Redesigning a minibinder against a PAC domain-containing protein

The target is a PAC domain-containing protein from Eubacteriales.

Target sequence: MDKPIHPKLLSIIPIAKAVAETFGSNCEVVIHDFRNMENSIVAIFNGHVTGRTIETQMSEPILSKINKHQEGHDVYNYTGKSTLGRELKSTTTFMKDDDGEIVGCMCINFDITDLLSARNVMNELCKVDEKEIEVIGEINKVNDVLYDIVEGTIHKFGRPVIYLTKDEKVSIVKDLEEKGVFLIKGAIDYVANSLQVSRYTIYNYLDGIREGK

Starting binder sequence: NSSSGRDEAGEELLRILRRNIAKNVPEIRGPKRQEYADEFERIQAEYADDDEQLALHLLKLFVRAERRLERQ

Backbone model:
Amino acid sequence: MDKPIHPKLLSIIPIAKAVAETFGSNCEVVIHDFRNMENSIVAIFNGHVTGRTIETQMSEPILSKINKHQEGHDVYNYTGKSTLGRELKSTTTFMKDDDGEIVGCMCINFDITDLLSARNVMNELCKVDEKEIEVIGEINKVNDVLYDIVEGTIHKFGRPVIYLTKDEKVSIVKDLEEKGVFLIKGAIDYVANSLQVSRYTIYNYLDGIREGK
Amino acid sequence: NSSSGRDEAGEELLRILRRNIAKNVPEIRGPKRQEYADEFERIQAEYADDDEQLALHLLKLFVRAERRLERQ
Repeated sequence: MDKPIHPKLLSIIPIAKAVAETFGSNCEVVIHDFRNMENSIVAIFNGHVTGRTIETQMSEPILSKINKHQEGHDVYNYTGKSTLGRELKSTTTFMKDDDGEIVGCMCINFDITDLLSARNVMNELCKVDEKEIEVIGEINKVNDVLYDIVEGTIHKFGRPVIYLTKDEKVSIVKDLEEKGVFLIKGAIDYVANSLQVSRYTIYNYLDGIREGK
Repeated sequence: NSSSGRDEAGEELLRILRRNIAKNVPEIRGPKRQEYADEFERIQAEYADDDEQLALHLLKLFVRAERRLERQ
């Protein structure tokens, strides 16, 4: 009555379990055997993510589209939603027999809803007051324009200063040198503080840049 | 002697600012290009005798022009 699981699918079940265990309860992994499309799920780990079990199967909407319109090419990190509106990041990998015929697939449905919420909370907590537009027009001191130039140049890297590499810091100093920033009184100290390096480090970077190399 | 040392750094800054503005303003698209070009000439004429004010206003124009270009 029940067919044995295809050997190519059977061999990946321990791997599917390992993936689910490693990434936690939000990581559902499903093995489909296409020899029985009515009840294709032959293994599922963390099935609560999509509300499925071996006994209460639901189709994979993407599988219908993939099988009909693709030759079984793997699809990585595509978007989806569960029936409860949870945000899923999904991957589908197809398994082939020795003749190249598709016999099934492994699907990973990773619930990222709480990660997206945590990311939004972090963004809000890290948000600072930035008066970007028209602020420059109200500045009446050269040094305050200097501060704006330095911060704007650093901001282009899109990462906090503590994560900038030496090469990135040298690139920032080179850009500022080309703009004439270091001709302004106090610029060395301000840039050193902004890049979290010593004044001597700024001089060393400038010496290298000014030597043409 | 402040005039010899300060004049040299101040003149170099003004030279760099004029160069960078002259490089950037032609790259601005649309009617804002002429507006920025007119502002550049006005600032140089208005503050010709006040290097500190000239530097301030050229720095501000440079920042505005650079930000305009980044958003194109």

Every structure and outcome here is a computer prediction, not a laboratory measurement.

1. The first mutant changes binder phenylalanine 62 to histidine, glutamate 66 to glycine and glutamate 70 to asparagine, all on helix 3. In the starting design, our baseline, Phe62 rests against target Lys179, while Glu66 and Glu70 form salt bridges with target Lys179 and Lys156 respectively. The modelled interface deteriorates sharply, and the baseline stays. No reliable pose emerges, though removing acids that face lysines is a plausible cause.

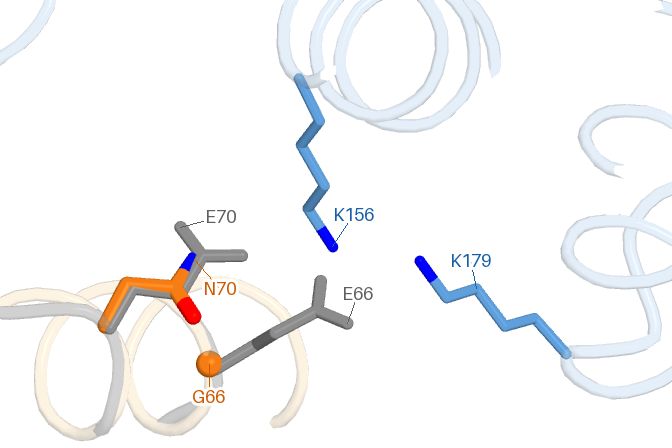
Glutamate 70 to asparagine and glutamate 66 to glycine, overlaid near target Lys156 and Lys179, with old side chains gray, new ones orange and target residues blue. Throughout, dashed lines are the polar contacts of just the one model drawn; the discussion ignores those that don't recur across predictions.

2. Next come alanine 9 to lysine and glycine 10 to leucine on helix 1, with glutamate 70 to aspartate. Ala9 grazes target Leu183, Gly10 has no consistent partner, and Glu70 pairs with target Lys156. A predicted gain makes this the baseline. Asp70 keeps the salt bridge and neither helix 1 substitution adds a contact, so the benefit may come from replacing flexible glycine with helix-favoring leucine.

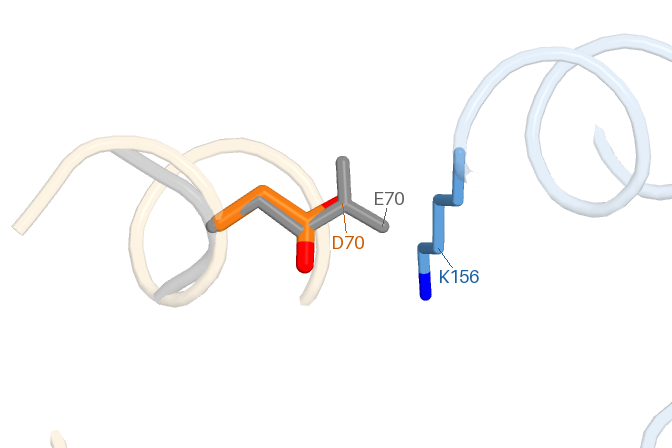
Glutamate 70 to aspartate, overlaid beside target Lys156.

3. This mutant takes lysine 9 to phenylalanine, glutamate 12 to arginine and leucine 59 to isoleucine. Lys9 brushes target Leu183, Glu12 leans on it, and Leu59 on helix 3 meets target Val142 and Val145. The combination is predicted to weaken binding greatly and is dropped. Its placement is too uncertain for contacts to explain why.

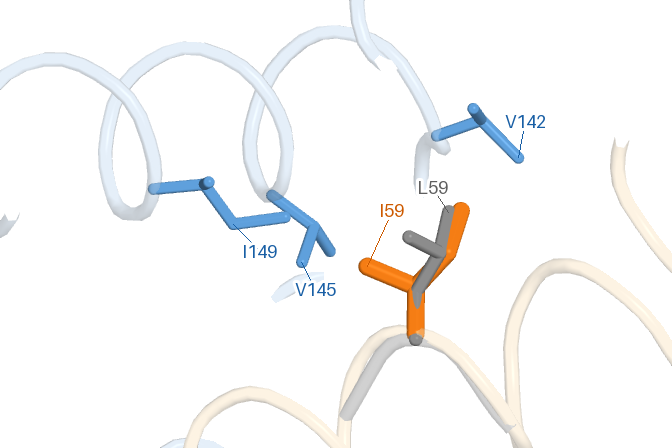
Leucine 59 to isoleucine, overlaid near target Val142, Val145 and Ile149.

4. The substitutions are leucine 13 to phenylalanine, leucine 56 to valine and arginine 68 to tyrosine. Leu13 on helix 1 covers target Gly180, Leu183 and Ile184. On helix 3, Leu56 lies along target Asn140, Lys141 and Val142, and Arg68 pairs with target Glu130. A large predicted loss leaves the baseline unchanged. There is no dependable pose, but reshaping both leucines may spoil the fit of both helices.

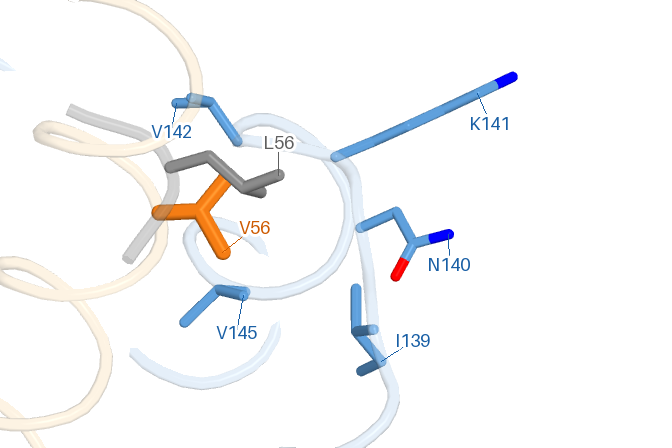
Leucine 56 to valine beside target Ile139, Asn140, Lys141, Val142 and Val145.

5. Now consider leucine 13 to alanine, arginine 64 to methionine and arginine 67 to glycine. Leu13 occupies the target's Leu183 patch, and Arg64 engages target Glu134 and Ile136. Arg67 forms a salt bridge with target Asp148, touches target Ile133 and hydrogen-bonds to the neighboring backbone. The modelled interface deteriorates severely, so none is kept. The binder has no clear placement, perhaps because nonpolar bulk and charge pairing disappear together.

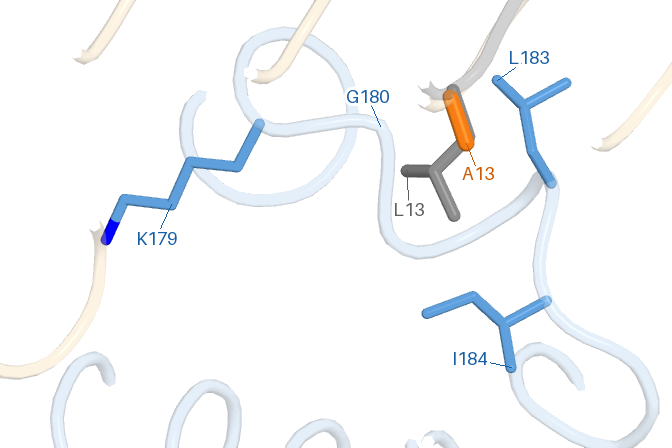
Leucine 13 to alanine, overlaid near target Lys179, Gly180, Leu183 and Ile184.

6. This mutant combines isoleucine 16 to tyrosine, arginine 19 to histidine and, on helix 2, lysine 32 to tyrosine. Ile16 sits against target Lys179 and Gly180, Arg19 hydrogen-bonds to the backbone of target Glu178, and Lys32 skims target Glu130. Predicted binding is far weaker, and the baseline stands. No trustworthy pose results, and one possibility is that tyrosine is too bulky at position 16.

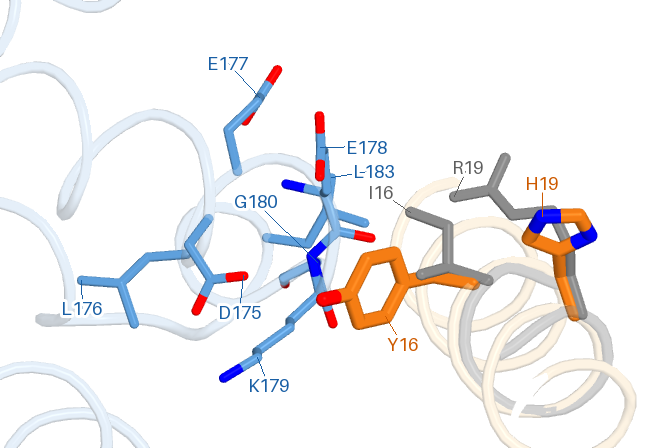
Isoleucine 16 to tyrosine and arginine 19 to histidine, overlaid near target Glu178, Lys179 and Gly180.

7. Asparagine 24 to leucine accompanies leucine 59 to alanine. Asn24 on helix 1 has no lasting target contact, whereas Leu59 touches target Val142 and Val145. The modelled interface improves, and both substitutions carry forward. Ala59 still meets target Val145, and binder Leu13 now reaches target Leu146. A smaller side chain may let the helices settle closer, although Leu24 could also contribute.

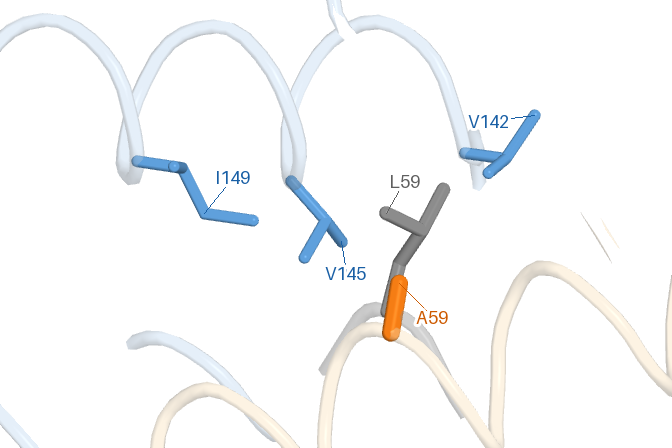
Leucine 59 to alanine beside target Val142, Val145 and Ile149.

8. Helix 1 receives glycine 5 to aspartate, glutamate 11 to arginine and valine 25 to isoleucine. None of the old residues consistently touches the target. The result is a predicted gain, and all three join the baseline. The new residues also lack steady partners, so contacts do not explain the improvement.

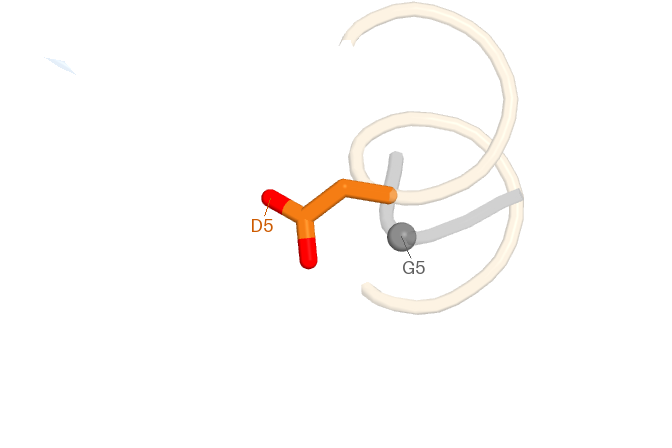
Glycine 5 to aspartate, with no target residue near enough to draw.

9. The next substitutions are leucine 14 to alanine, isoleucine 16 to valine and alanine 65 to isoleucine. Only Ile16 has regular target partners, Lys179 and Gly180. This set is predicted to strengthen binding and becomes the baseline. Val16 retains Lys179, binder Leu10 gains target Val142, and binder Leu13 picks up target Ile184, while binder Arg19 loses its backbone hydrogen bond. Helix 1 may be seating its leucines better, though no single substitution can take the credit.

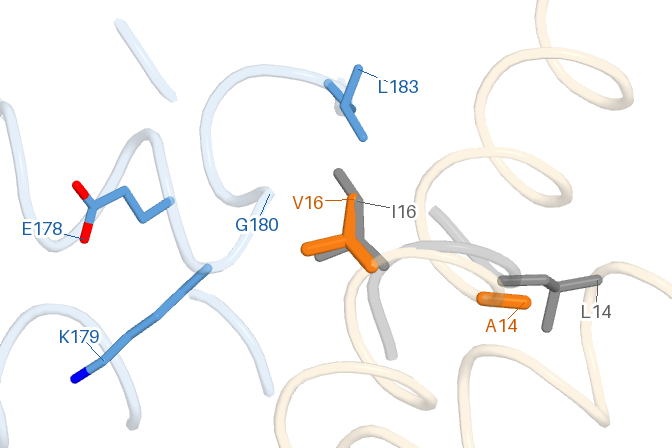
Isoleucine 16 to valine and leucine 14 to alanine, with target Glu178, Lys179, Gly180 and Leu183.

10. Lysine 9 to aspartate comes with leucine 13 to phenylalanine and alanine 55 to isoleucine. Lys9 rests on target Leu183, Leu13 nestles among target Leu146, Gly180, Leu183 and Ile184, and Ala55 grazes target Val142. The predicted loss is large, and the mutant is discarded. Asp9 scarcely reaches Leu183, Phe13 trades Leu146 and Leu183 for target Val145, and binder Lys60 loses its hydrogen bonds to the target backbone. The bulkier residues may shift the whole binder.

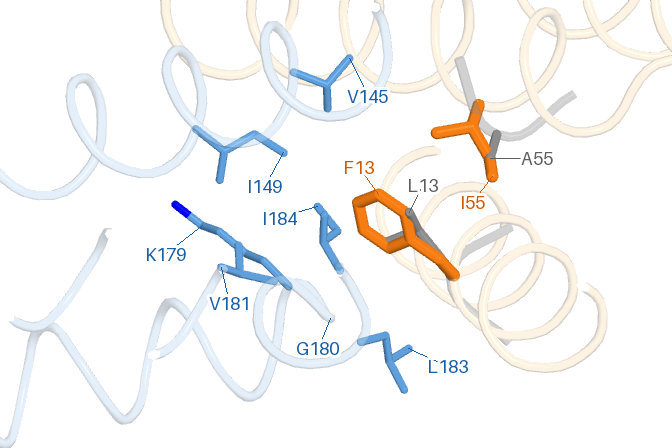
Leucine 13 to phenylalanine and alanine 55 to isoleucine, with target Val145, Gly180, Leu183 and Ile184.

11. Leucine 13 to phenylalanine now appears with arginine 11 to glutamate and glutamate 52 to aspartate. Leu13 fills the same patch, Arg11 has no steady partner, and Glu52 brushes target Val142. The modelled interface deteriorates, so the baseline holds. Phe13 reaches target Val142 but again misses target Leu146 and Leu183. This suggests that a flat ring fits less well than leucine, although reverting position 11 may matter too.

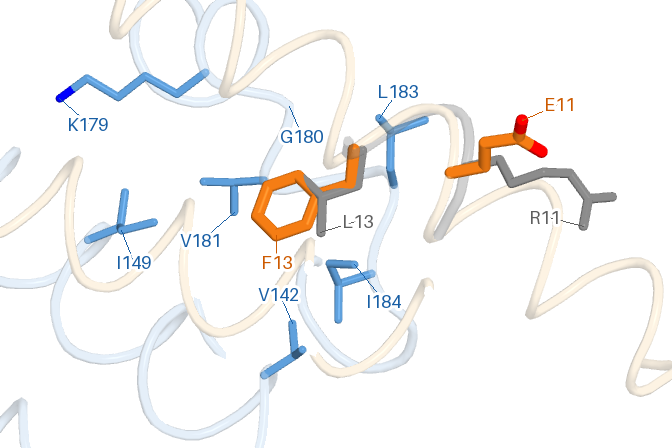
Leucine 13 to phenylalanine and arginine 11 to glutamate, with target Val142, Gly180, Leu183 and Ile184.

12. This mutant pairs leucine 10 to glycine with arginine 29 to lysine. Leu10 contacts target Val142, while Arg29, in a loop, has no regular target partner. Predicted binding weakens greatly, and neither is retained. Gly10 loses the Val142 contact, and binder Arg67 gives up its hydrogen bond to the backbone of target Ile133. Since the loop substitution is conservative, glycine is the likelier cause, removing packing and perhaps loosening the helix.

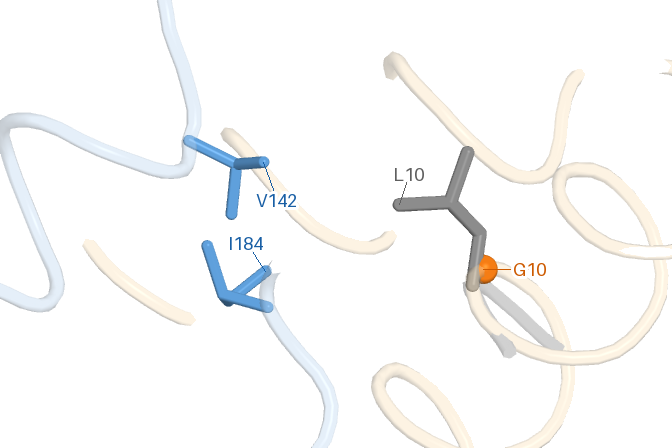
Leucine 10 to glycine beside target Val142 and Ile184.

13. Leucine 13 to phenylalanine is joined by leucine 56 to phenylalanine. Leu13 spans target Leu146 and the Leu183 patch, and Leu56 lines target Asn140 through Val142. A predicted loss keeps the baseline in place. Phe13 once more lacks Leu146 and Leu183. Phe56 adds target Val145, but binder Lys60 loses its hydrogen bonds to the backbone of target Gly137 and Ile139. The extra packing apparently cannot repay these losses.

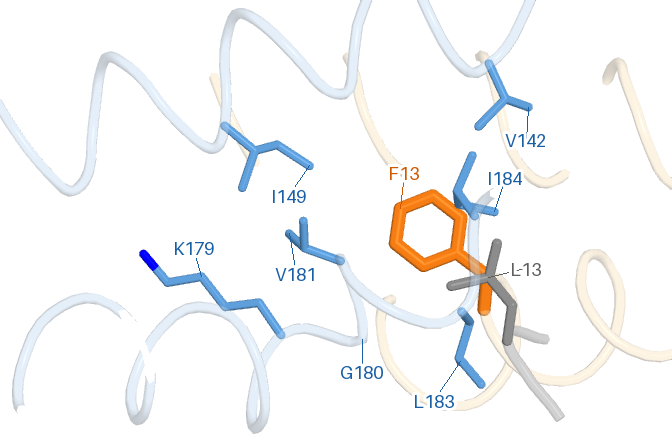
Leucine 13 to phenylalanine near target Val142, Gly180, Leu183 and Ile184.

14. Here the substitutions are lysine 9 to leucine, valine 16 to tyrosine and leucine 56 to histidine. The old residues touch target Leu183, Lys179 and the Asn140 to Val142 stretch, respectively. The modelled interface deteriorates heavily, and the mutant is set aside. The pose is unresolved, but a second setback involving Tyr16 is consistent with limited room there.

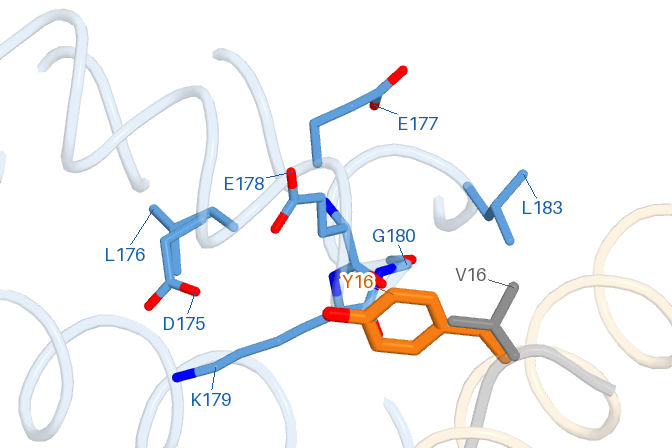
Valine 16 to tyrosine, overlaid near target Glu178, Lys179, Gly180 and Leu183.

15. Helix 3 receives lysine 60 to methionine, phenylalanine 62 to valine and arginine 67 to leucine. Lys60 hydrogen-bonds to the backbone of target Gly137 and Ile139, Phe62 lies against target Ile149 and Lys179, and Arg67 engages target Asp148 and the Ile133 backbone. A large predicted loss follows, leaving the baseline intact. No convincing pose is available, but methionine and leucine side chains cannot donate hydrogen bonds, which probably contributes.

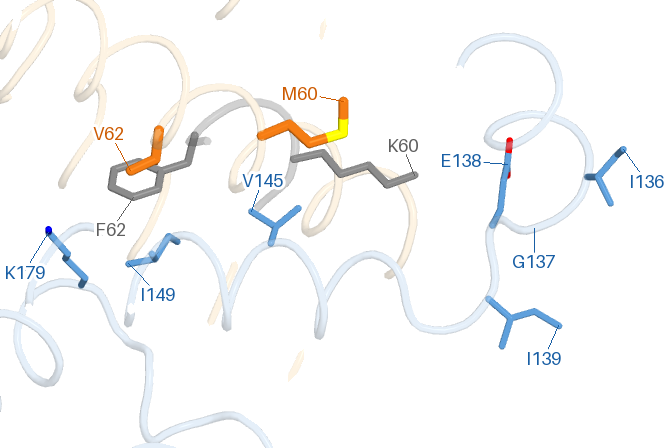
Lysine 60 to methionine and phenylalanine 62 to valine, with target Gly137, Ile139, Ile149 and Lys179.

16. Helix 1 takes leucine 10 to phenylalanine, leucine 13 to isoleucine and asparagine 20 to leucine. Leu10 meets target Val142, Leu13 sits in its nonpolar patch, and Asn20 hydrogen-bonds to the backbone of target Glu178. The set is predicted to weaken binding sharply and is not adopted. With the pose uncertain, altered packing and the missing amide are only possible explanations.

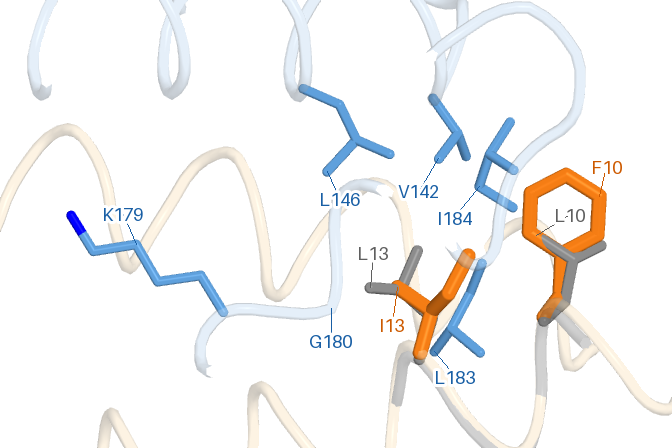
Leucine 13 to isoleucine and leucine 10 to phenylalanine, overlaid near target Val142, Leu146, Leu183 and Ile184.

The best design is mutant 9, which also carries the substitutions of mutants 2, 7 and 8. Its interface is confidently modelled and represents a large predicted gain over the start.

Final binder sequence: NSSSDRDEKLRELARVLRRNIAKLIPEIRGPKRQEYADEFERIQAEYADDDEQLALHLAKLFVRIERRLDRQ

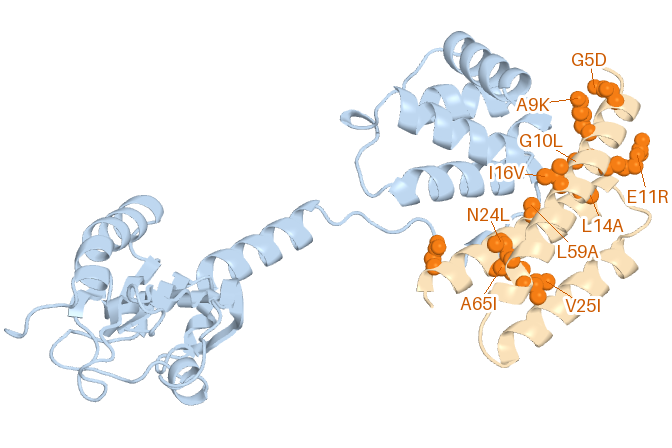
The final complex, with the target pale blue, the binder pale orange and side chains that differ from the start as orange spheres.

Against this target, the predictions favor closely fitted aliphatic side chains on binder helices 1 and 3. Leu13 sits among target Leu146, Gly180, Leu183 and Ile184, while Leu10 and Leu56 meet target Val142. Smaller residues appear to suit position 16, with valine against target Lys179, and position 59, with alanine against target Val145. Binder Phe62 and Val63 cover target Ile149.

Around this core, the favored design offers hydrogen-bond donors to the target backbone: Lys60 to Gly137 and Ile139, Arg67 to Ile133, and Asn20 to Glu178. It also matches charges, with binder Arg67 facing target Asp148 and binder Glu66 facing target Lys156 and Lys179.

The predictions disfavor replacing binder Leu10, Leu13 or Leu56, putting tyrosine at position 16, and stripping the charged contacts from helix 3. Every mutant combines substitutions, so these preferences remain inferences, with the most repeated support for leucine over phenylalanine at position 13.